The target is a MarR family transcriptional regulator from Cyanobacteriota.

Target sequence: MASDKIDRILEQWQQELPQVNVAPLAVTGRLLRIARLLEKQRETLLAKYGLSVWSFDVLATLRRQGPPYQLKPTDLYSLLMLSSGAMTNRIDRLEQDGIVVRSRSGSDRRSVIVQLTPKGIALADAVMPVLFAQEGALLSEFATPEEVERLVPLLRRLLLAMDAAE

Starting minibinder sequence: SNAEILQELEDLAPELVILKLREIDREARGGDGDDEEEEEEEEEDDAEFEELMERFEDLLEQLDNPSIREAFEQFEEFILS

Backbone model:
């Protein structure tokens, strides 16, 4: 069986701090590294379309709302957990590229709405299948569909436990 | 290999998207128009699109993985729409 970098880190810690139970690192260390690698892969793919992970997250979030693919900025910021200042610059850039438009709400002239344009919808719809083909290829290379299905409920329980502690 | 085919599809797809976005931009300006430069751009884009699509479809036929093939068929459907 091949070894990875986490196996080596575990061996090093067992040597240097033998009185500490480092076994949890076998899981948590791999999750942290896998997340970083997945994010890097997404950045590389999305860059080919002139997108960053954050700009794609905006597109995907708006696309998932269904027609007319819009949200108030406050709802968008909340869903993406970003400061209003950082988000304003990013929305400005997307608007300059013709991907989104900002308009005023008809019922509340002070409220601003962020909405995908036809170009933004087309971009989101074209990129989504490609992104998930890349990640599907990754999963199929390491595991059978049955093994992947068994992994899902374990990851779900961990995520629920961590979300509840917040 | 499937890995090599997937890489080529991933390289081709952004080029097809760029051409699709140009088409959408032209439609937003009121269609094919009377502008000679716009007509020349459209003709060049159409020729490039056909060339890229021929290669894309050839690669897609070589791909063995059904779920990856389906994803790129969904991509193709959007691009051709």
């Amino acid at each position: 069986m091949a070894s990875d970098k986490i196996d080596r880190i575990l061996e090093q810690w067992q040597q240097e701090l033998p009185q500490v139970n480092v076994a949890p690192l076998a899981v948590t260390g791999r999750l942290l590294r896998i997340a970083r690698l997945l994010e890097k892969q997404r950045e590389t793919l999305l860059a080919k379309y002139g997108l960053s992970v954050w700009s794609f997250d905006v597109l995907a979030t708006l696309r998932r709302q269904g027609p007319p693919y819009q949200l108030k900025p406050t709802d968008l910021y909340s869903l993406l957990m970003l400061s209003s200042g950082a988000m304003t610059n990013r929305i400005d850039r997307l608007e300059q590229d013709g991907i989104v438009v900002r308009s005023r709400s008809g019922s509340d002239r002070r409220s601003v709405i962020v909405q995908l344009t036809p170009k933004g919808i087309a971009l989101a719809d074209a990129v989504m299948p490609v992104l998930f083909a890349q990640e599907g290829a990754l999963l199929s290379e390491f595991a059978t569909p049955e093994e992947v299905e068994r992994l899902v409920p374990l990851l779900r329980r961990l995520l629920l436990a961590m979300d509840a502690a917040e | 290999s499937n890995a090599e085919i997937l890489q080529e599809l991933e390289d081709l797809a952004p080029e097809l998207v760029i051409l699709k976005l140009r088409e959408i931009d032209r439609e937003a300006r009121g269609g094919d128009g009377d502008d000679e430069e716009e007509e020349e751009e459209e003709e060049e884009d159409d020729a490039e699109f056909e060339e890229l699509m021929e290669r894309f479809e050839d690669l897609l036929e070589q791909l063995d993985n059904p779920s990856i093939r389906e994803a790129f068929e969904q991509f193709e459907e959007f691009i051709l729409s």

All structures and binding outcomes here are computed predictions, and none has been measured.

## Variant 1: I24->T

The I24->T variant is predicted to leave the binder less able to bind the target. I24, on binder helix 1, packs against target K119, whereas threonine makes no steady contact. Binder D25 also stops packing on K119, and binder F78 on target P129. Threonine is probably too short and polar to cover the lysine's hydrocarbon stem. The starting design remains the incumbent.

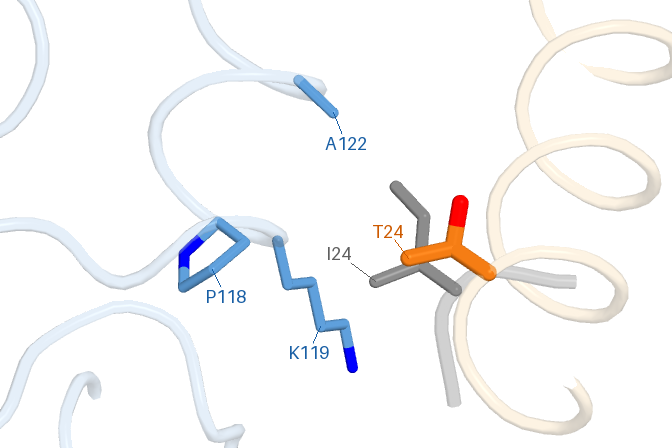
I24->T near target P118, K119 and A122, with the old side chain in gray, the new one in orange and target residues in blue. The close-ups each come from a single predicted structure, whose polar contacts are dashed; the discussion ignores those that don't recur across predictions.

## Variant 2: E10->R + I24->A

For E10->R + I24->A, the prediction is sharply reduced binding. In the incumbent, helix 1 residue E10 packs against target Q134 and hydrogen-bonds to it, while I24 rests on target K119. The variant yields no reliable complex, so the effects of reversing one charge and trimming the isoleucine cannot be separated.

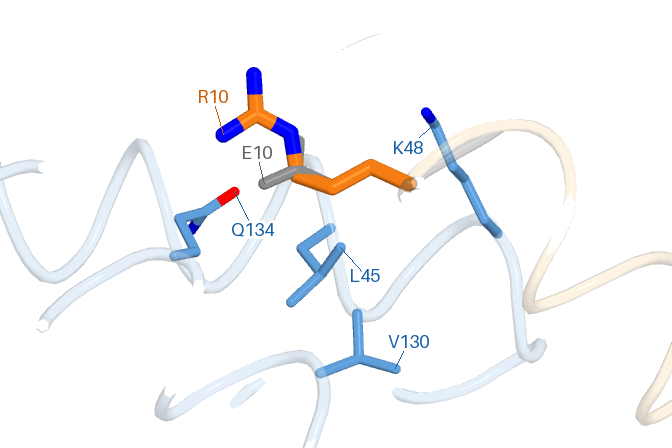
E10->R beside target L45, K48, V130 and Q134.

## Variant 3: P14->F + L21->Y

Where P14->F + L21->Y is made, predicted affinity falls steeply. On helix 1, P14 normally sits against target K48 and Y49, and L21 against target K119. Either aromatic ring could crowd its site, but without a dependable bound structure this remains conjecture.

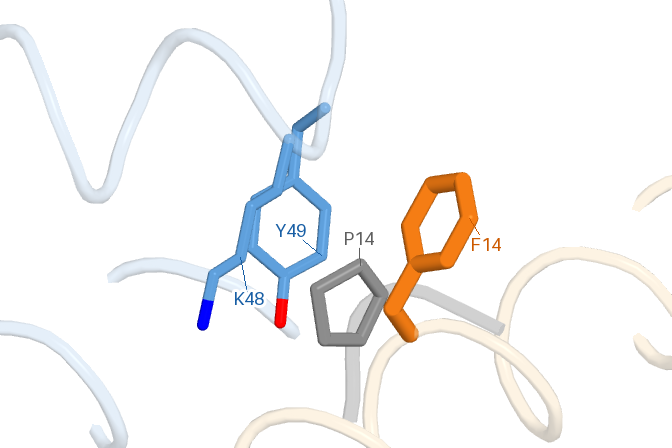
P14->F beside target K48 and Y49.

## Variant 4: L21->A

L21->A is expected to leave the binder far less able to bind. Alanine removes most of the side chain that lies against target K119, and no convincing binding mode remains. Because the mutation stands alone, it shows that position 21 matters, probably by supplying nonpolar surface for the lysine stem.

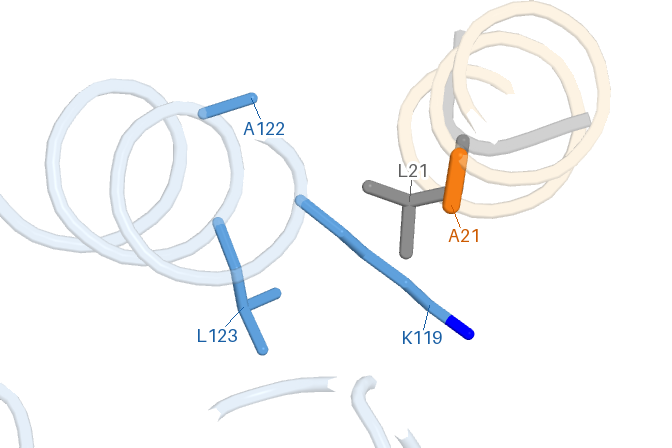
L21->A beside target K119, A122 and L123.

## Variant 5: P14->Y

The prediction for P14->Y is reduced binding. Tyrosine keeps proline's packing on target K48 and Y49. Binder V17 and I68 gain contact with target A126 and G136, respectively, and binder N65 hydrogen-bonds to target S140. However, binder I24 and D25 lose their hold on target K119, including the D25 salt bridge. The larger ring may shift the binder, trading the K119 site for less useful contacts.

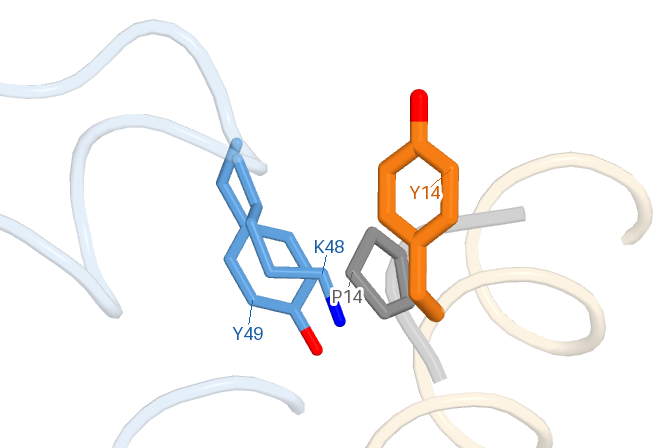
P14->Y beside target K48 and Y49.

## Variant 6: F75->N + F78->L

With F75->N + F78->L, both on binder helix 3, modelled affinity slips. F75 covers target A126 and V130, and asparagine replaces that packing with a hydrogen bond to the A126 backbone. F78 lies on target D125 and P129, whereas leucine meets A122, D125 and A126. Binder V17 gains target A126, but binder I68 loses target A137. A polar amide may be a poor cover for this nonpolar patch, though neither mutation is tested alone.

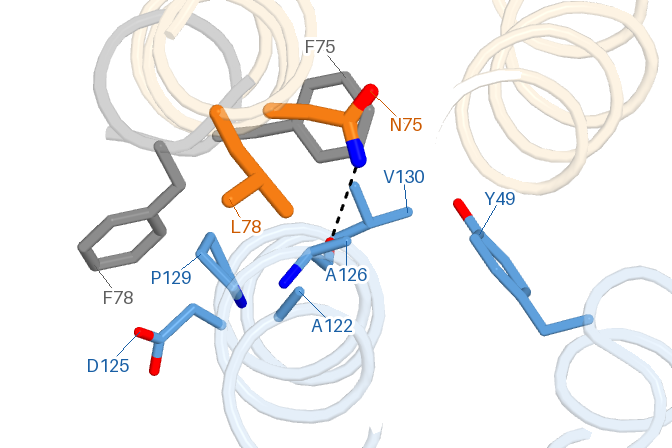
F75->N + F78->L near target A122, D125, A126, P129 and V130.

## Variant 7: L6->V + L21->Q

The L6->V + L21->Q variant is predicted to bind less well. L6, on helix 1, only grazes target A137, and valine makes no lasting contact. Glutamine at 21 still packs on target K119 and adds a hydrogen bond to its backbone. Binder F75 gains target P129, but the binder loses E10's hydrogen bond to target Q134 and D25's packing on K119. The new contacts apparently fail to repay these losses.

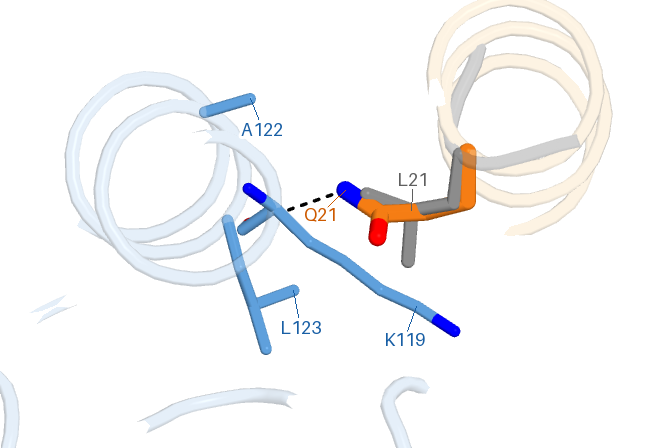
L21->Q beside target K119, A122 and L123.

## Variant 8: P14->I + F75->M

For P14->I + F75->M, the computed result is a large loss of binding. The mutations replace the compact proline against target K48 and Y49 and the flat ring against target A126 and V130. Both new residues are nonpolar, yet no trustworthy complex emerges, suggesting that shape matters at one or both sites.

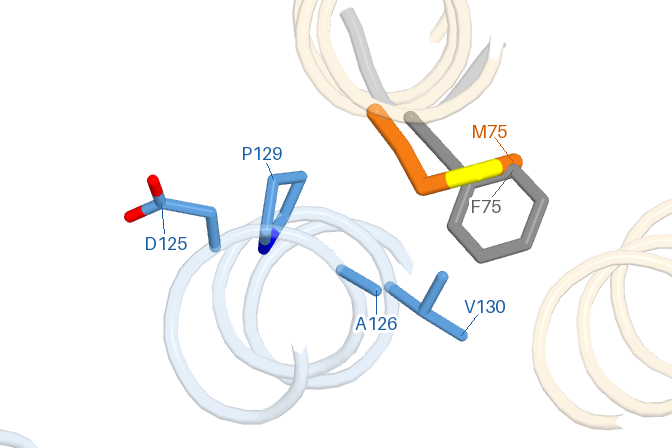
F75->M near target D125, A126, P129 and V130.

## Variant 9: V17->M + F75->M

Where V17->M + F75->M is made, predicted affinity drops sharply. V17, on helix 1, packs on target Y49, and F75 on target A126 and V130. With flexible methionines in their place, the binder cannot be positioned reliably. F75->M is shared with the previous variant, which makes it a suspect without proving it responsible.

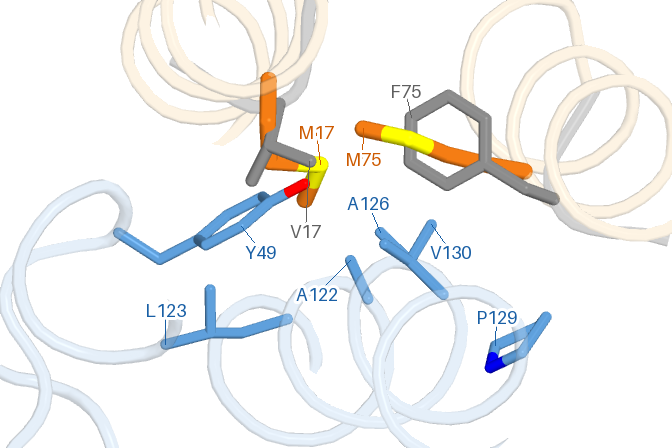
V17->M + F75->M near target Y49, A126, P129 and V130.

## Variant 10: E10->L + A71->N

E10->L + A71->N is expected to leave the binder better able to bind. Leucine gives up glutamate's hydrogen bond to target Q134 but keeps the packing. On helix 3, asparagine lies against target P129 and A133 as alanine did, and binder F75 gains contact with P129. Leucine may be easier to bury than a charged group, or asparagine may fill its site better, but neither can take sole credit. This variant becomes the incumbent, and both mutations carry forward.

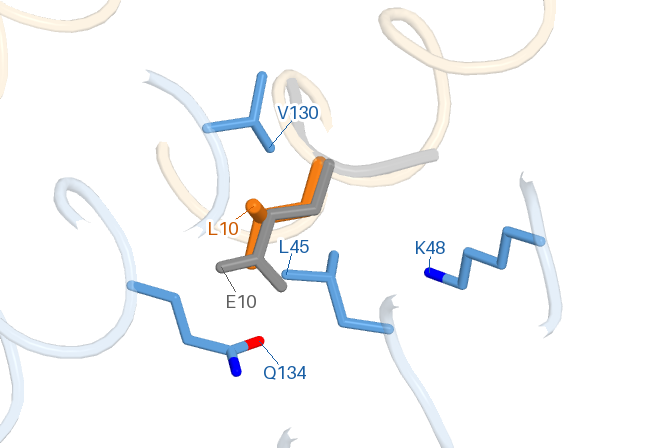
E10->L beside target L45, K48, V130 and Q134.

## Variant 11: A3->R

The prediction for A3->R is essentially unchanged binding. A3, near the start of helix 1, has no steady target contact, while arginine reaches target E141 to form a salt bridge. Such a pair may add little at the edge of an interface, where water competes for both charges. The incumbent stays, with A3.

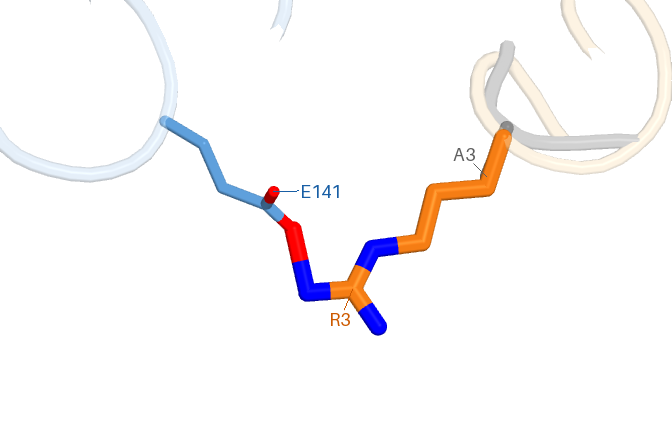
A3->R beside target E141.

## Variant 12: A13->Y + L21->E

With A13->Y + L21->E, modelled affinity plunges. In the incumbent, helix 1 residue A13 packs on target V130, and L21 on target K119. Glutamate might seem a natural partner for lysine, but the variant gives no credible complex. Lost nonpolar packing at 21, crowding at 13, or both could be responsible.

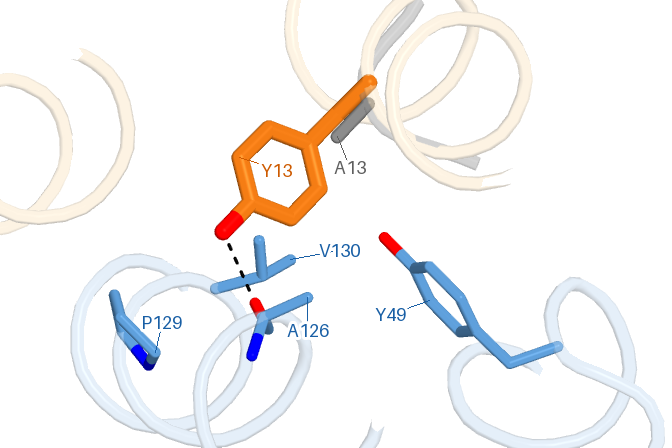
A13->Y near target Y49, A126, P129 and V130.

## Variant 13: D11->W + L21->D

The D11->W + L21->D variant is predicted to bind far less well. Tryptophan removes the salt bridge from helix 1 residue D11 to target K48 and finds no steady contact of its own. Aspartate at 21 scarcely reaches target K119, and binder D25 loses its salt bridge to that lysine. Weakening both lysine sites together plausibly explains the size of the loss.

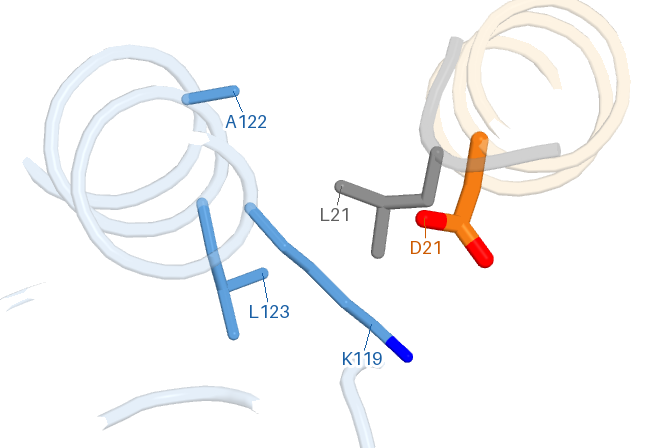
L21->D beside target K119, A122 and L123.

## Variant 14: F78->A

For F78->A, the prediction is enhanced binding. Alanine keeps phenylalanine's contact with target D125 but gives up P129, against which binder Q74 now packs. Removing the ring may let helix 3 settle more comfortably, although the contacts alone do not establish why it helps. The earlier leucine here came with F75->N, so it says little about size. F78->A joins the incumbent.

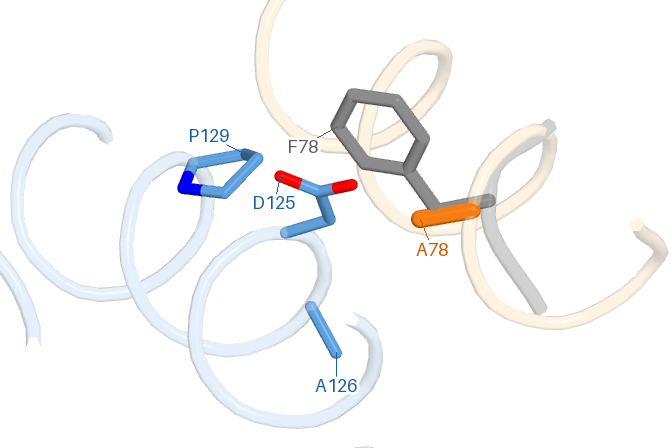
F78->A beside target D125, A126 and P129.

## Variant 15: A13->F

Where A13->F is made, predicted affinity falls steeply. In the current incumbent, A13 just brushes target Y49 and V130, and with phenylalanine no reliable complex forms. Together with the earlier tyrosine variant, this suggests a gap too narrow for an aromatic ring. A light contact need not mean spare room.

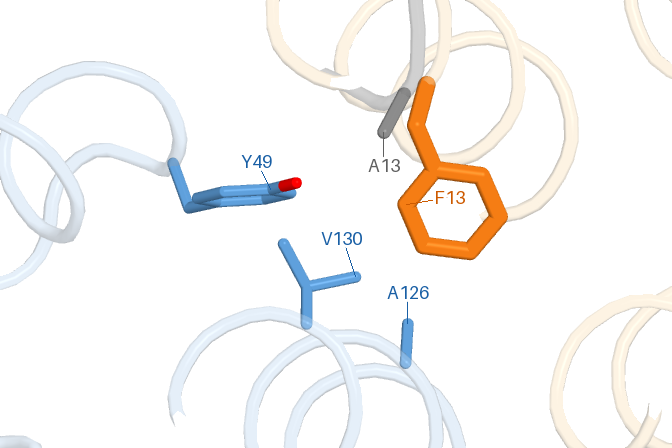
A13->F near target Y49, A126 and V130.

## Variant 16: L6->H + P66->K

L6->H + P66->K is expected to leave the binder less able to bind. Histidine packs on target A133 and A137, where leucine only skims A137. Position 66, on helix 3, has no steady target contact as either proline or lysine. The contacts do not explain the decline, and the incumbent stands.

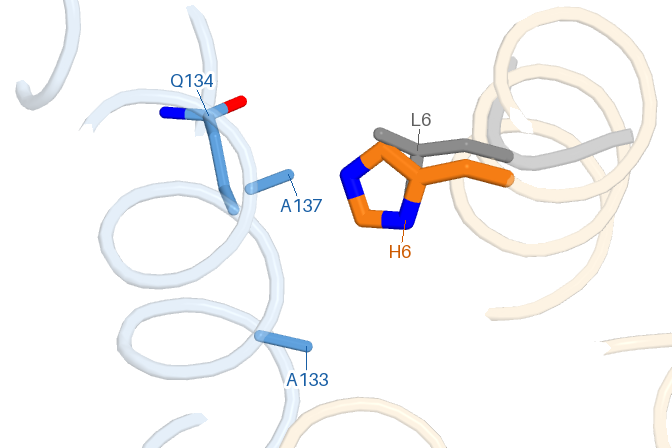
L6->H beside target A133, Q134 and A137.

## What the target wants

The best design carries E10->L + A71->N + F78->A and is predicted to bind far better than the start, with a confidently modelled interface.

Final sequence: SNAEILQELLDLAPELVILKLREIDREARGGDGDDEEEEEEEEEDDAEFEELMERFEDLLEQLDNPSIRENFEQFEEAILS

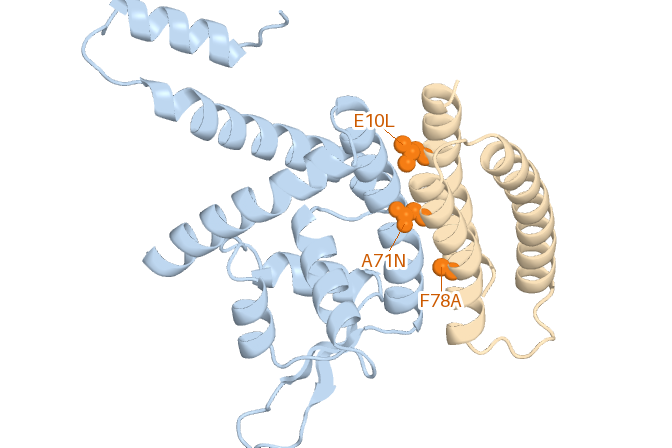
The final complex, with the target in pale blue, the binder in pale orange and side chains that differ from the start as orange spheres.

The predictions favor close, mostly nonpolar packing against the target's helices, supported by acidic partners for its lysines. On binder helix 1, D11 pairs with target K48, compact P14 meets K48 and Y49, and V17 rests on Y49. Target K119 is best served by the nonpolar L21 and I24 beside it and by D25 at its charged tip.

On binder helix 3, I68 covers target G136 and A137, N71 meets P129 and A133, and Q74 meets P129. The aromatic F72 and F75 share target V130 and reach A133 and A126, respectively. Small alanine is favored over phenylalanine at 78. L10 and N71 are supported only as a pair, and L10 is not among the final model's steady contacts.

The predictions argue against aromatic rings at binder positions 13 and 14 and against shortening L21 or I24. Polar or charged residues at 21 and replacements for F75 also fare poorly, though only in combination with other mutations. An extra hydrogen bond or peripheral salt bridge does not by itself ensure better predicted binding.